# Mutating a nanobody against the molybdenum cofactor protein MoaE

The target was MoaE from Chloroflexota, or possibly one domain of it, a protein involved in molybdenum cofactor biosynthesis.

Target sequence: MEIVIQLTEQPLQREQLVAAVAHSSLGGIVIFEGVVRDNARGKQVRYLEYDVYKEMAEEQIRAIVITAGEKWGVERVAVAHRTGRLEIGEASVIIVVGTPHRAEAFEACRYIIDTLKATVPIWKKEVATNGEEWVEG

Starting nanobody: QVQLVESGGGLVQAGDSLRLSCAASGRTDGINAMGWFRQAPGKERERVASIVSITGGTDYADSVKGRFTISRDNAKRTLYLQMNTLKPEDTAVYYCAAIDSDDEQYWGQGTQVTVSS

Here is the predicted structure of the unmutated complex.
Amino acid sequence: MEIVIQLTEQPLQREQLVAAVAHSSLGGIVIFEGVVRDNARGKQVRYLEYDVYKEMAEEQIRAIVITAGEKWGVERVAVAHRTGRLEIGEASVIIVVGTPHRAEAFEACRYIIDTLKATVPIWKKEVATNGEEWVEG
Amino acid sequence: QVQLVESGGGLVQAGDSLRLSCAASGRTDGINAMGWFRQAPGKERERVASIVSITGGTDYADSVKGRFTISRDNAKRTLYLQMNTLKPEDTAVYYCAAIDSDDEQYWGQGTQVTVSS
């Protein structure tokens, strides 16, 4: 199984992540992209900052991906998450799953994102455009 | 809707120990992680320690490793921070925090810890 895990302060590169997963033997590719919205709880959001313990987060994400491979025969996976500051409309997370057939790609992708959110704590600070403060929580 | 209430703060001397508590109420069944943050005057709020609900896995800021221990009593819905060998640099308002399954974050009102020389 080919695994790419990326925790980065740089904008996520969808095309590079898809290229890392694409292979002539795979007929199913599923992409999940979590994107920063321009509002949260009635406030206009200007940007987010993510706080991640990188060394533990990478190992935790790898374990999740390995489990997905065992369950659905996933052959190629990329998981990328932003750290630090990101702007409205930027992807906070991209998951790309490659399998021979589509059904396993959907199931594995769903499993990976749900398990990531349940077991890998990634804290965020939302900064609103109403002038001065962040939304903490 | 999760409510968090901290307690246990106070004024102590350098080298002392202190234990903070955080009582959680409301819809606590969907909490994925809990943690302690602190904010000193004029500084950004920083993460001190966190604990994952399912795995029990913990993380600590380098500045507190070996001195602070995060723990949780699920039956009492209470998060703890045991703070040993306190230093003046640990002086801050300490906040309890939680992340739920919808990525919503919740914060307590904070409890003051002051460490004098």

The site on MoaE comprised helical residues Met56, Gln60 and Lys117 to Thr119, strand residues Asp51, Trp123 and Lys124, and loop residues including Arg41, Tyr53 and Pro121. Numbering runs sequentially along each chain, without an antibody scheme.

All structures and binding outcomes here were computed, not measured. A script chose the nanobody mutations, and each design was compared with the baseline, the best sequence up to that point.

## 1. p.Ser50Asp + p.Ala98His + p.Tyr106Pro

All three original residues made marginal contact with the target: Ser50 in CDR2 with Pro121 and Trp123, Ala98 in CDR3 with Trp123, and Tyr106 in CDR3 with Arg41 and Gly137.

The design came out behind in the prediction and had no reliable pose. A carboxylate beside nonpolar rings may have been costly, but so might the bulkier histidine or the proline's backbone constraint.

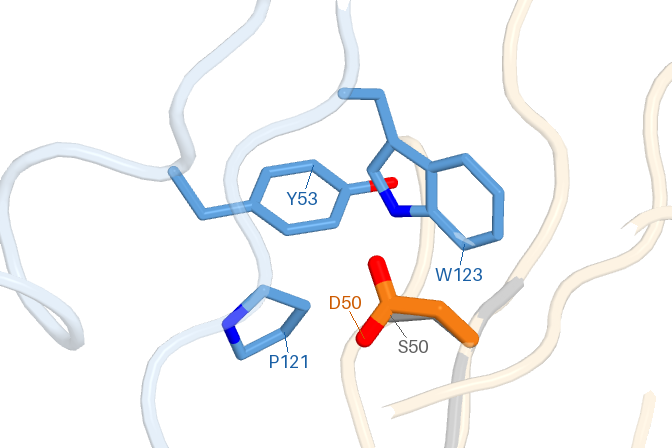
The p.Ser50Asp mutation, laid onto the earlier pose near Tyr53, Pro121 and Trp123, with the old side chain gray, the new one orange and target residues blue. Throughout, dashed lines are the polar contacts of just the one model drawn; the text counts only contacts that most of the models share.

## 2. p.Gly30Ser + p.Glu104Ile

Gly30 in CDR1 had no persistent target contact, while Glu104 in CDR3 formed a salt bridge with MoaE's Arg41.

Together the mutations were predicted to be harmless but no help, and the baseline stayed. Ser30 still made no steady contact. Ile104 lay against the target's Arg41 and Gly137, and the nanobody's Gln105 gained a main-chain hydrogen bond with Gly137. These contacts may have offset the lost salt bridge.

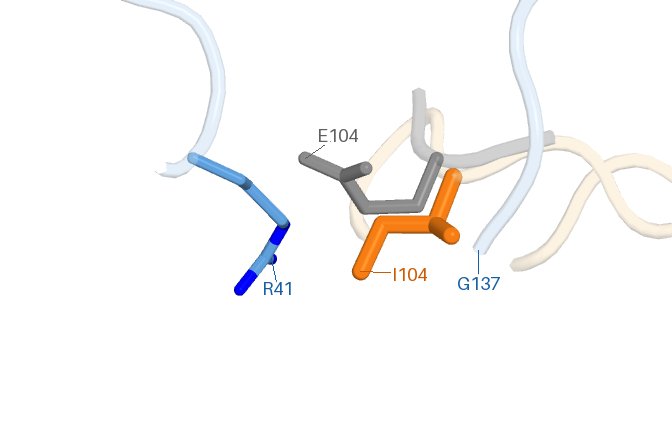
The p.Glu104Ile mutation with target Arg41 and Gly137.

## 3. p.Ala33Ile + p.Asp59Tyr

Ala33 in CDR1 only grazed the target's Pro121 and Trp123. Asp59 in CDR2 rested against its Tyr53 and Met56.

Predicted affinity rose sharply, and this design became the baseline. Ile33 packed against Pro121 and Trp123, while Tyr59 kept the aspartate's partners, reached Pro121 and hydrogen-bonded to Gln60. The nanobody's Ser50 now also contacted Pro121 and hydrogen-bonded to Trp123, although its Asn32 lost a hydrogen bond to the target's Lys117 backbone. Better burial of this largely nonpolar patch was the likely benefit, but neither mutation was tested alone.

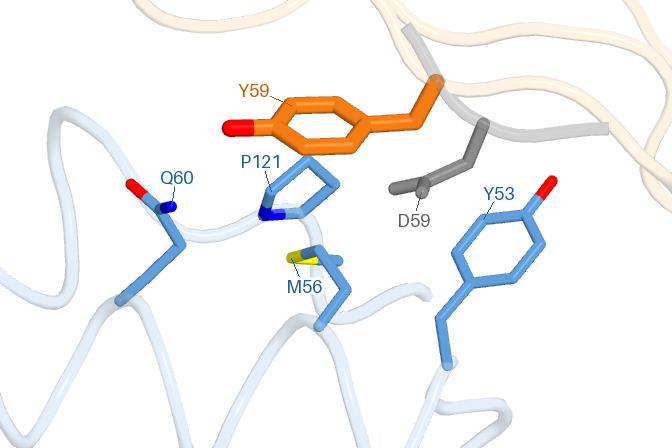
The p.Asp59Tyr mutation with target Tyr53, Met56, Gln60 and Pro121.

## 4. p.Ile33Ala + p.Ile99Glu + p.Glu104Leu

Ile33 covered the target's Pro121 and Trp123, Ile99 in CDR3 leaned on the same tryptophan, and Glu104 paired with Arg41.

Predicted affinity was far lower, with no dependable model of the complex. Since isoleucine had been tolerated at 104, suspicion fell mainly on removing the hydrophobic cover from Trp123 and placing a charge beside it.

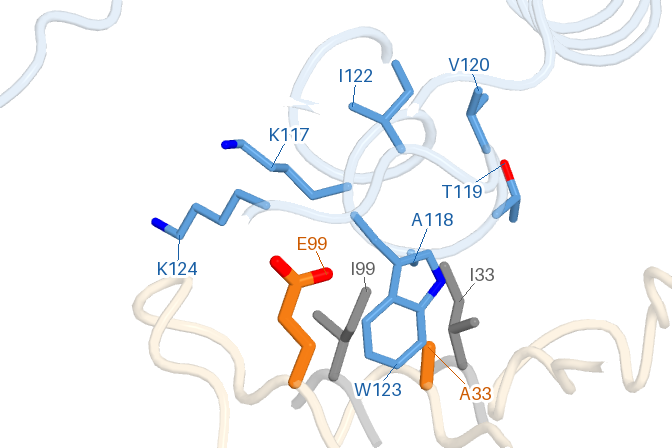
The p.Ile33Ala and p.Ile99Glu mutations with target residues including Lys117, Ile122, Trp123 and Lys124.

## 5. p.Val52Glu + p.Asp103Arg

Val52 in CDR2 sat against MoaE's Thr119 and Pro121. Asp103 in CDR3 both packed and formed a salt bridge with the target's Lys117, and its backbone hydrogen-bonded to Lys124.

The pair was predicted to be very harmful, and no convincing pose emerged. Arginine would bring positive charge toward the lysines, and glutamate would put charge into a mostly nonpolar contact. Either could have been responsible.

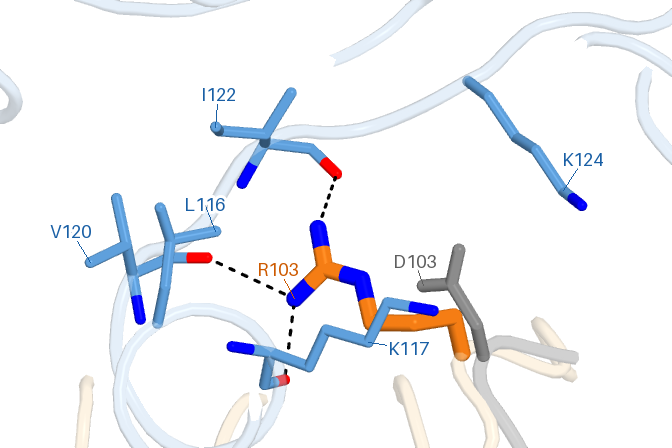
The p.Asp103Arg mutation with target Leu116, Lys117, Val120, Ile122 and Lys124.

## 6. p.Asn32Gly + p.Ile33Met + p.Ser50Ala

Asn32 in CDR1 touched the target's Ala118. Ile33 and Ser50 both met Pro121, with the isoleucine packing against Trp123 and the serine hydrogen-bonding to it.

This design came out far behind in the prediction and could not be placed with confidence. Alanine lacks the serine's hydroxyl, and glycine and methionine are more flexible than the residues they replaced, so the fit around Pro121 may have loosened.

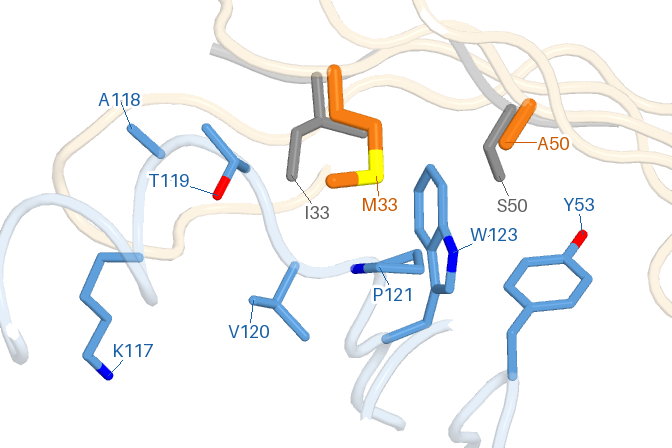
The p.Ile33Met and p.Ser50Ala mutations with target residues including Tyr53, Ala118, Pro121 and Trp123.

## 7. p.Ile54Gln + p.Tyr106Asn

Ile54 in CDR2 brushed the target's Ala118 and Thr119, and Tyr106 made only slight contact with Arg41 and Gly137.

Predicted affinity was essentially unchanged, so the baseline was retained. Gln54 settled against Thr119 and Asn106 hydrogen-bonded to Arg41, while the nanobody's Trp107 lost a hydrogen bond to the backbone of target Val135. Both positions seemed peripheral enough to accept polar side chains.

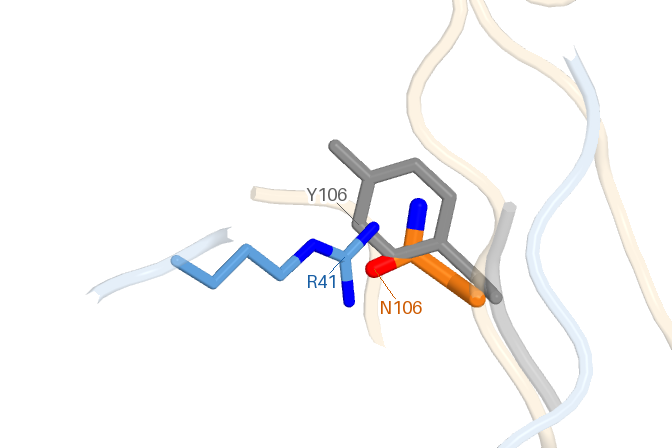
The p.Tyr106Asn mutation with target Arg41.

## 8. p.Thr55Glu + p.Glu104Trp

Thr55 in CDR2 scarcely reached MoaE's Thr119, and Glu104 held its salt bridge to Arg41.

Predicted affinity fell steeply, and the pose became uncertain. The old contacts did not readily explain this, since the salt bridge had been replaceable earlier. Tryptophan's bulk or the new charge at 55 may have been at fault.

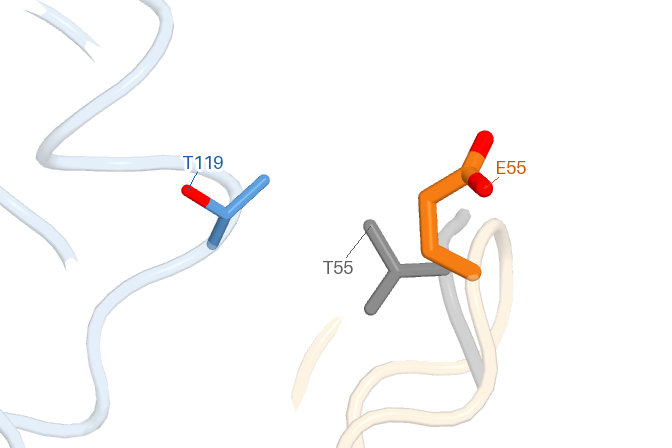
The p.Thr55Glu mutation, laid onto the earlier pose, with target Thr119.

## 9. p.Ala98Glu + p.Asp103Phe + p.Tyr106Leu

Within CDR3, Ala98 lay just in reach of the target's Trp123, Asp103 engaged Lys117 and Lys124, and Tyr106 skimmed Arg41 and Gly137.

The combination was predicted to be strongly harmful and yielded no trustworthy pose. Phenylalanine cannot form the salt bridge to Lys117, and glutamate added size and charge near Trp123. Both were plausible causes, though the leucine could not be excluded.

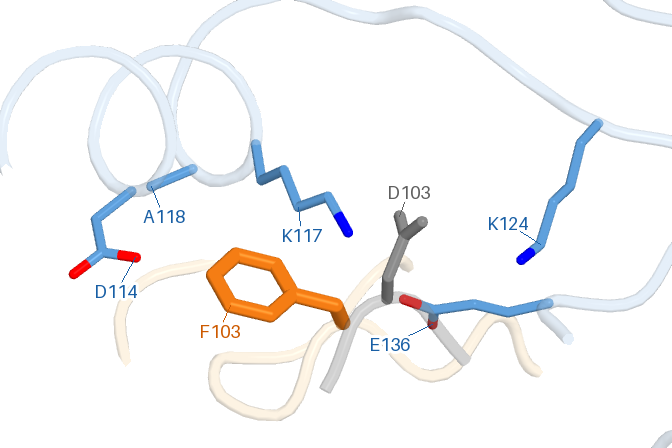
The p.Asp103Phe mutation with target Asp114, Lys117, Ala118, Lys124 and Glu136.

## 10. p.Ser50Pro + p.Tyr59Asp

Ser50 contacted the target's Pro121 and hydrogen-bonded to Trp123. Tyr59 spanned Tyr53, Met56 and Pro121 and hydrogen-bonded to Gln60.

Predicted affinity was much lower, and no binding arrangement was well supported. Returning to aspartate removed the ring's reach, while proline removed the serine's hydroxyl and may have distorted the nanobody's strand.

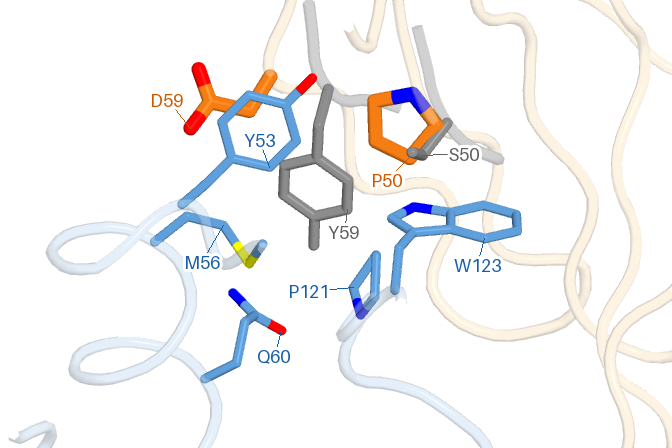
The p.Tyr59Asp and p.Ser50Pro mutations, laid onto the earlier pose, with target Tyr53, Met56, Gln60, Pro121 and Trp123.

## 11. p.Ala97Leu + p.Asp103Arg

Ala97, at the base of CDR3, packed against MoaE's Trp123, and Asp103 was paired with Lys117 and bonded through its backbone to Lys124.

The design finished far behind in the prediction, again without a credible pose. Arg103 had now accompanied a large loss with two different partner mutations, which strengthened the case against reversing that charge. Leucine may also have crowded Trp123.

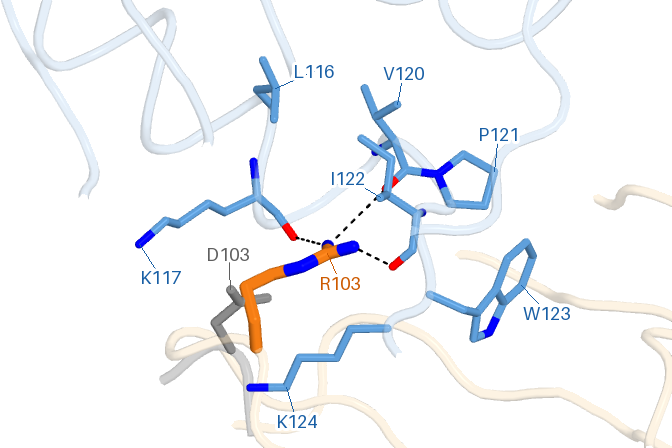
The p.Asp103Arg mutation with target residues including Lys117, Pro121, Trp123 and Lys124.

## 12. p.Tyr59Trp + p.Gln105Gly

Tyr59 touched the target's Tyr53, Met56 and Pro121 and bonded to Gln60. Gln105 in CDR3 lay across Trp123 and Lys124, hydrogen-bonding to the Lys124 backbone and, through its own backbone, to Arg41.

Predicted affinity fell a long way. Trp59 retained only Tyr53 and Met56, and Gly105 only the bond to Arg41. Elsewhere in the nanobody, Ser50 and Val52 lost Pro121, Ser50 lost its bond to Trp123, and Glu104 approached the like-charged target Glu126. A new contact between Ile33 and target Thr119 apparently could not compensate for the loosened center.

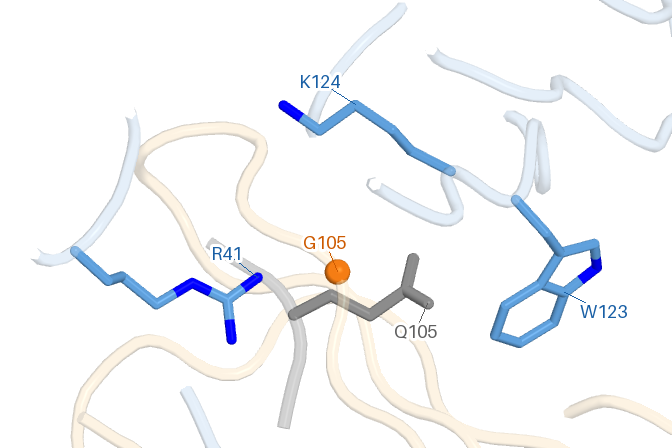
The p.Gln105Gly mutation with target Arg41, Trp123 and Lys124.

## 13. p.Thr55Phe + p.Tyr59His + p.Ile99Lys

Thr55 lightly touched MoaE's Thr119, Tyr59 reached Tyr53, Met56, Gln60 and Pro121, and Ile99 rested on Trp123.

These mutations were predicted to be very harmful overall. Phe55 packed against Thr119, and Lys99 kept Trp123 while hydrogen-bonding to the target's Ile122 backbone, but His59 lost Gln60 and Pro121. The nanobody gained contacts from Ile33 to Thr119 and from Asp103 to Lys124, and lost those from Asn32 to Ala118, Ser50 to Pro121 and Trp107 to Val135. As with tryptophan at 59, weaker coverage of Pro121 was a possible cause.

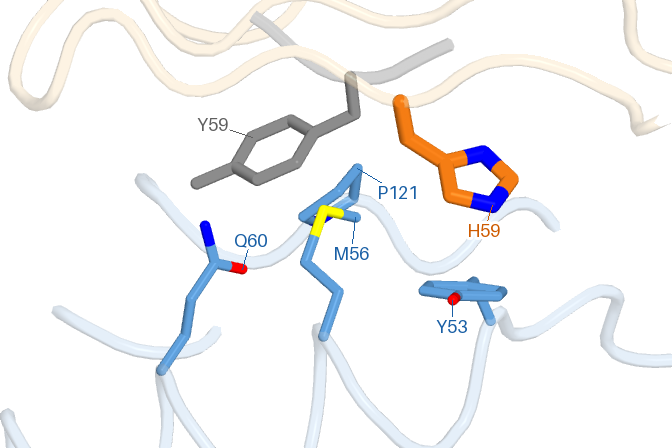
The p.Tyr59His mutation with target Tyr53, Met56, Gln60 and Pro121.

## 14. p.Thr55Asn + p.Asp102Arg + p.Tyr106Trp

Thr55 was marginally in contact with the target's Thr119, Asp102 in CDR3 had no steady partner, and Tyr106 just reached Arg41 and Gly137.

This design came out ahead in the prediction and became the baseline. Asn55 remained marginal and Arg102 found no lasting partner, whereas Trp106 packed against Arg41. A broad indole ring suits an arginine side chain, making this an attractive explanation, but no design isolated its contribution.

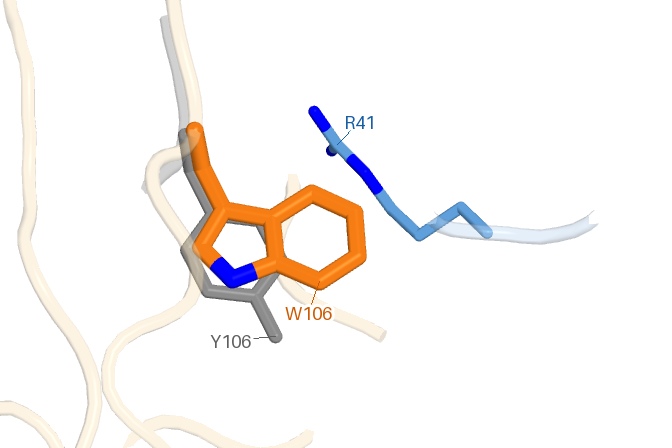
The p.Tyr106Trp mutation with target Arg41.

## 15. p.Asn55Trp + p.Glu104Thr + p.Gln105Val

Asn55 grazed MoaE's Thr119, and Glu104 formed its salt bridge with Arg41. Gln105 packed against Trp123 and Lys124 and hydrogen-bonded to Arg41 and the Lys124 backbone.

Predicted affinity was far lower. Trp55 gained packing with Gln60 and Thr119, but Thr104 hardly reached Arg41, and the nanobody's Trp106 lost its packing there too. Val105 preserved the glutamine's contacts except the hydrogen bond to Lys124. The losses around CDR3 probably outweighed any gain at 55.

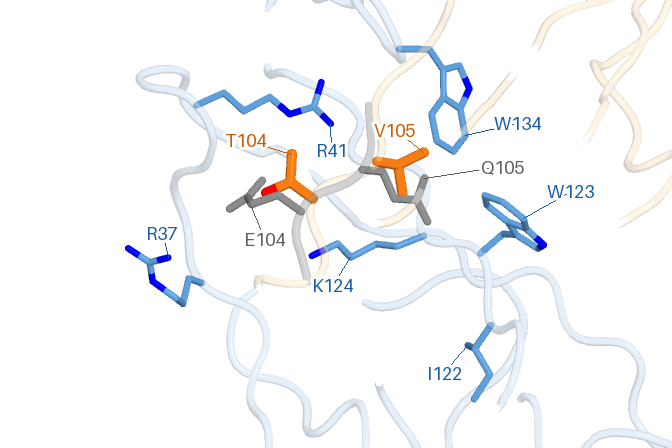
The p.Gln105Val and p.Glu104Thr mutations with target residues including Arg37, Arg41, Trp123 and Lys124.

## What MoaE wants from a binder

Design 14 was the best overall, carrying p.Ala33Ile + p.Thr55Asn + p.Asp59Tyr + p.Asp102Arg + p.Tyr106Trp. Its predicted affinity was far higher than the starting nanobody's, with moderate confidence in the modelled interface.

Final nanobody: QVQLVESGGGLVQAGDSLRLSCAASGRTDGINIMGWFRQAPGKERERVASIVSINGGTYYADSVKGRFTISRDNAKRTLYLQMNTLKPEDTAVYYCAAIDSRDEQWWGQGTQVTVSS

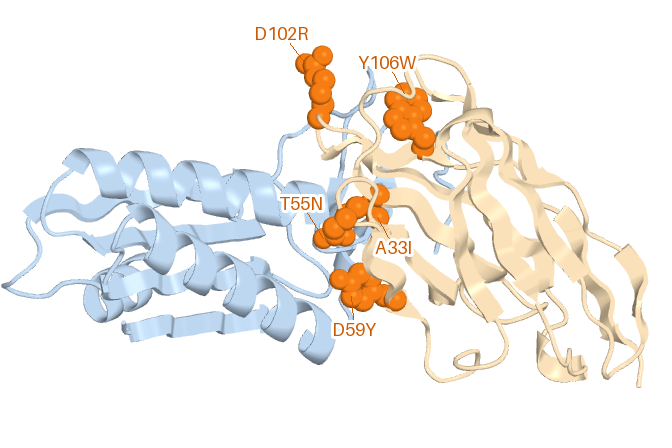
The final complex, with MoaE pale blue, the nanobody pale orange and side chains that differ from the start as orange spheres.

The predictions favored close, mostly nonpolar coverage of the target's Pro121 and Trp123. In the nanobody this meant Ile33, Phe37 and Ile99, small Ala97 and hydrogen-bonding Ser50, with Val52 against neighboring Thr119. Tyrosine at 59 reached both Pro121 and Gln60, which tryptophan and histidine did not.

Around that center, the favored designs kept polar partners: Asp103 for target Lys117, Gln105 for the Lys124 backbone, and the unmutated framework Arg47 for Asp51. Near target Arg41 there was more latitude, with glutamate or isoleucine accepted at 104, and tyrosine, asparagine or tryptophan at 106.

The predictions argued against charges near Pro121 and Trp123, against replacing Asp103, Gln105 or Tyr59, and against assuming that extra peripheral contacts can repay losses elsewhere. Because every design combined mutations, these preferences for individual positions remain inferences.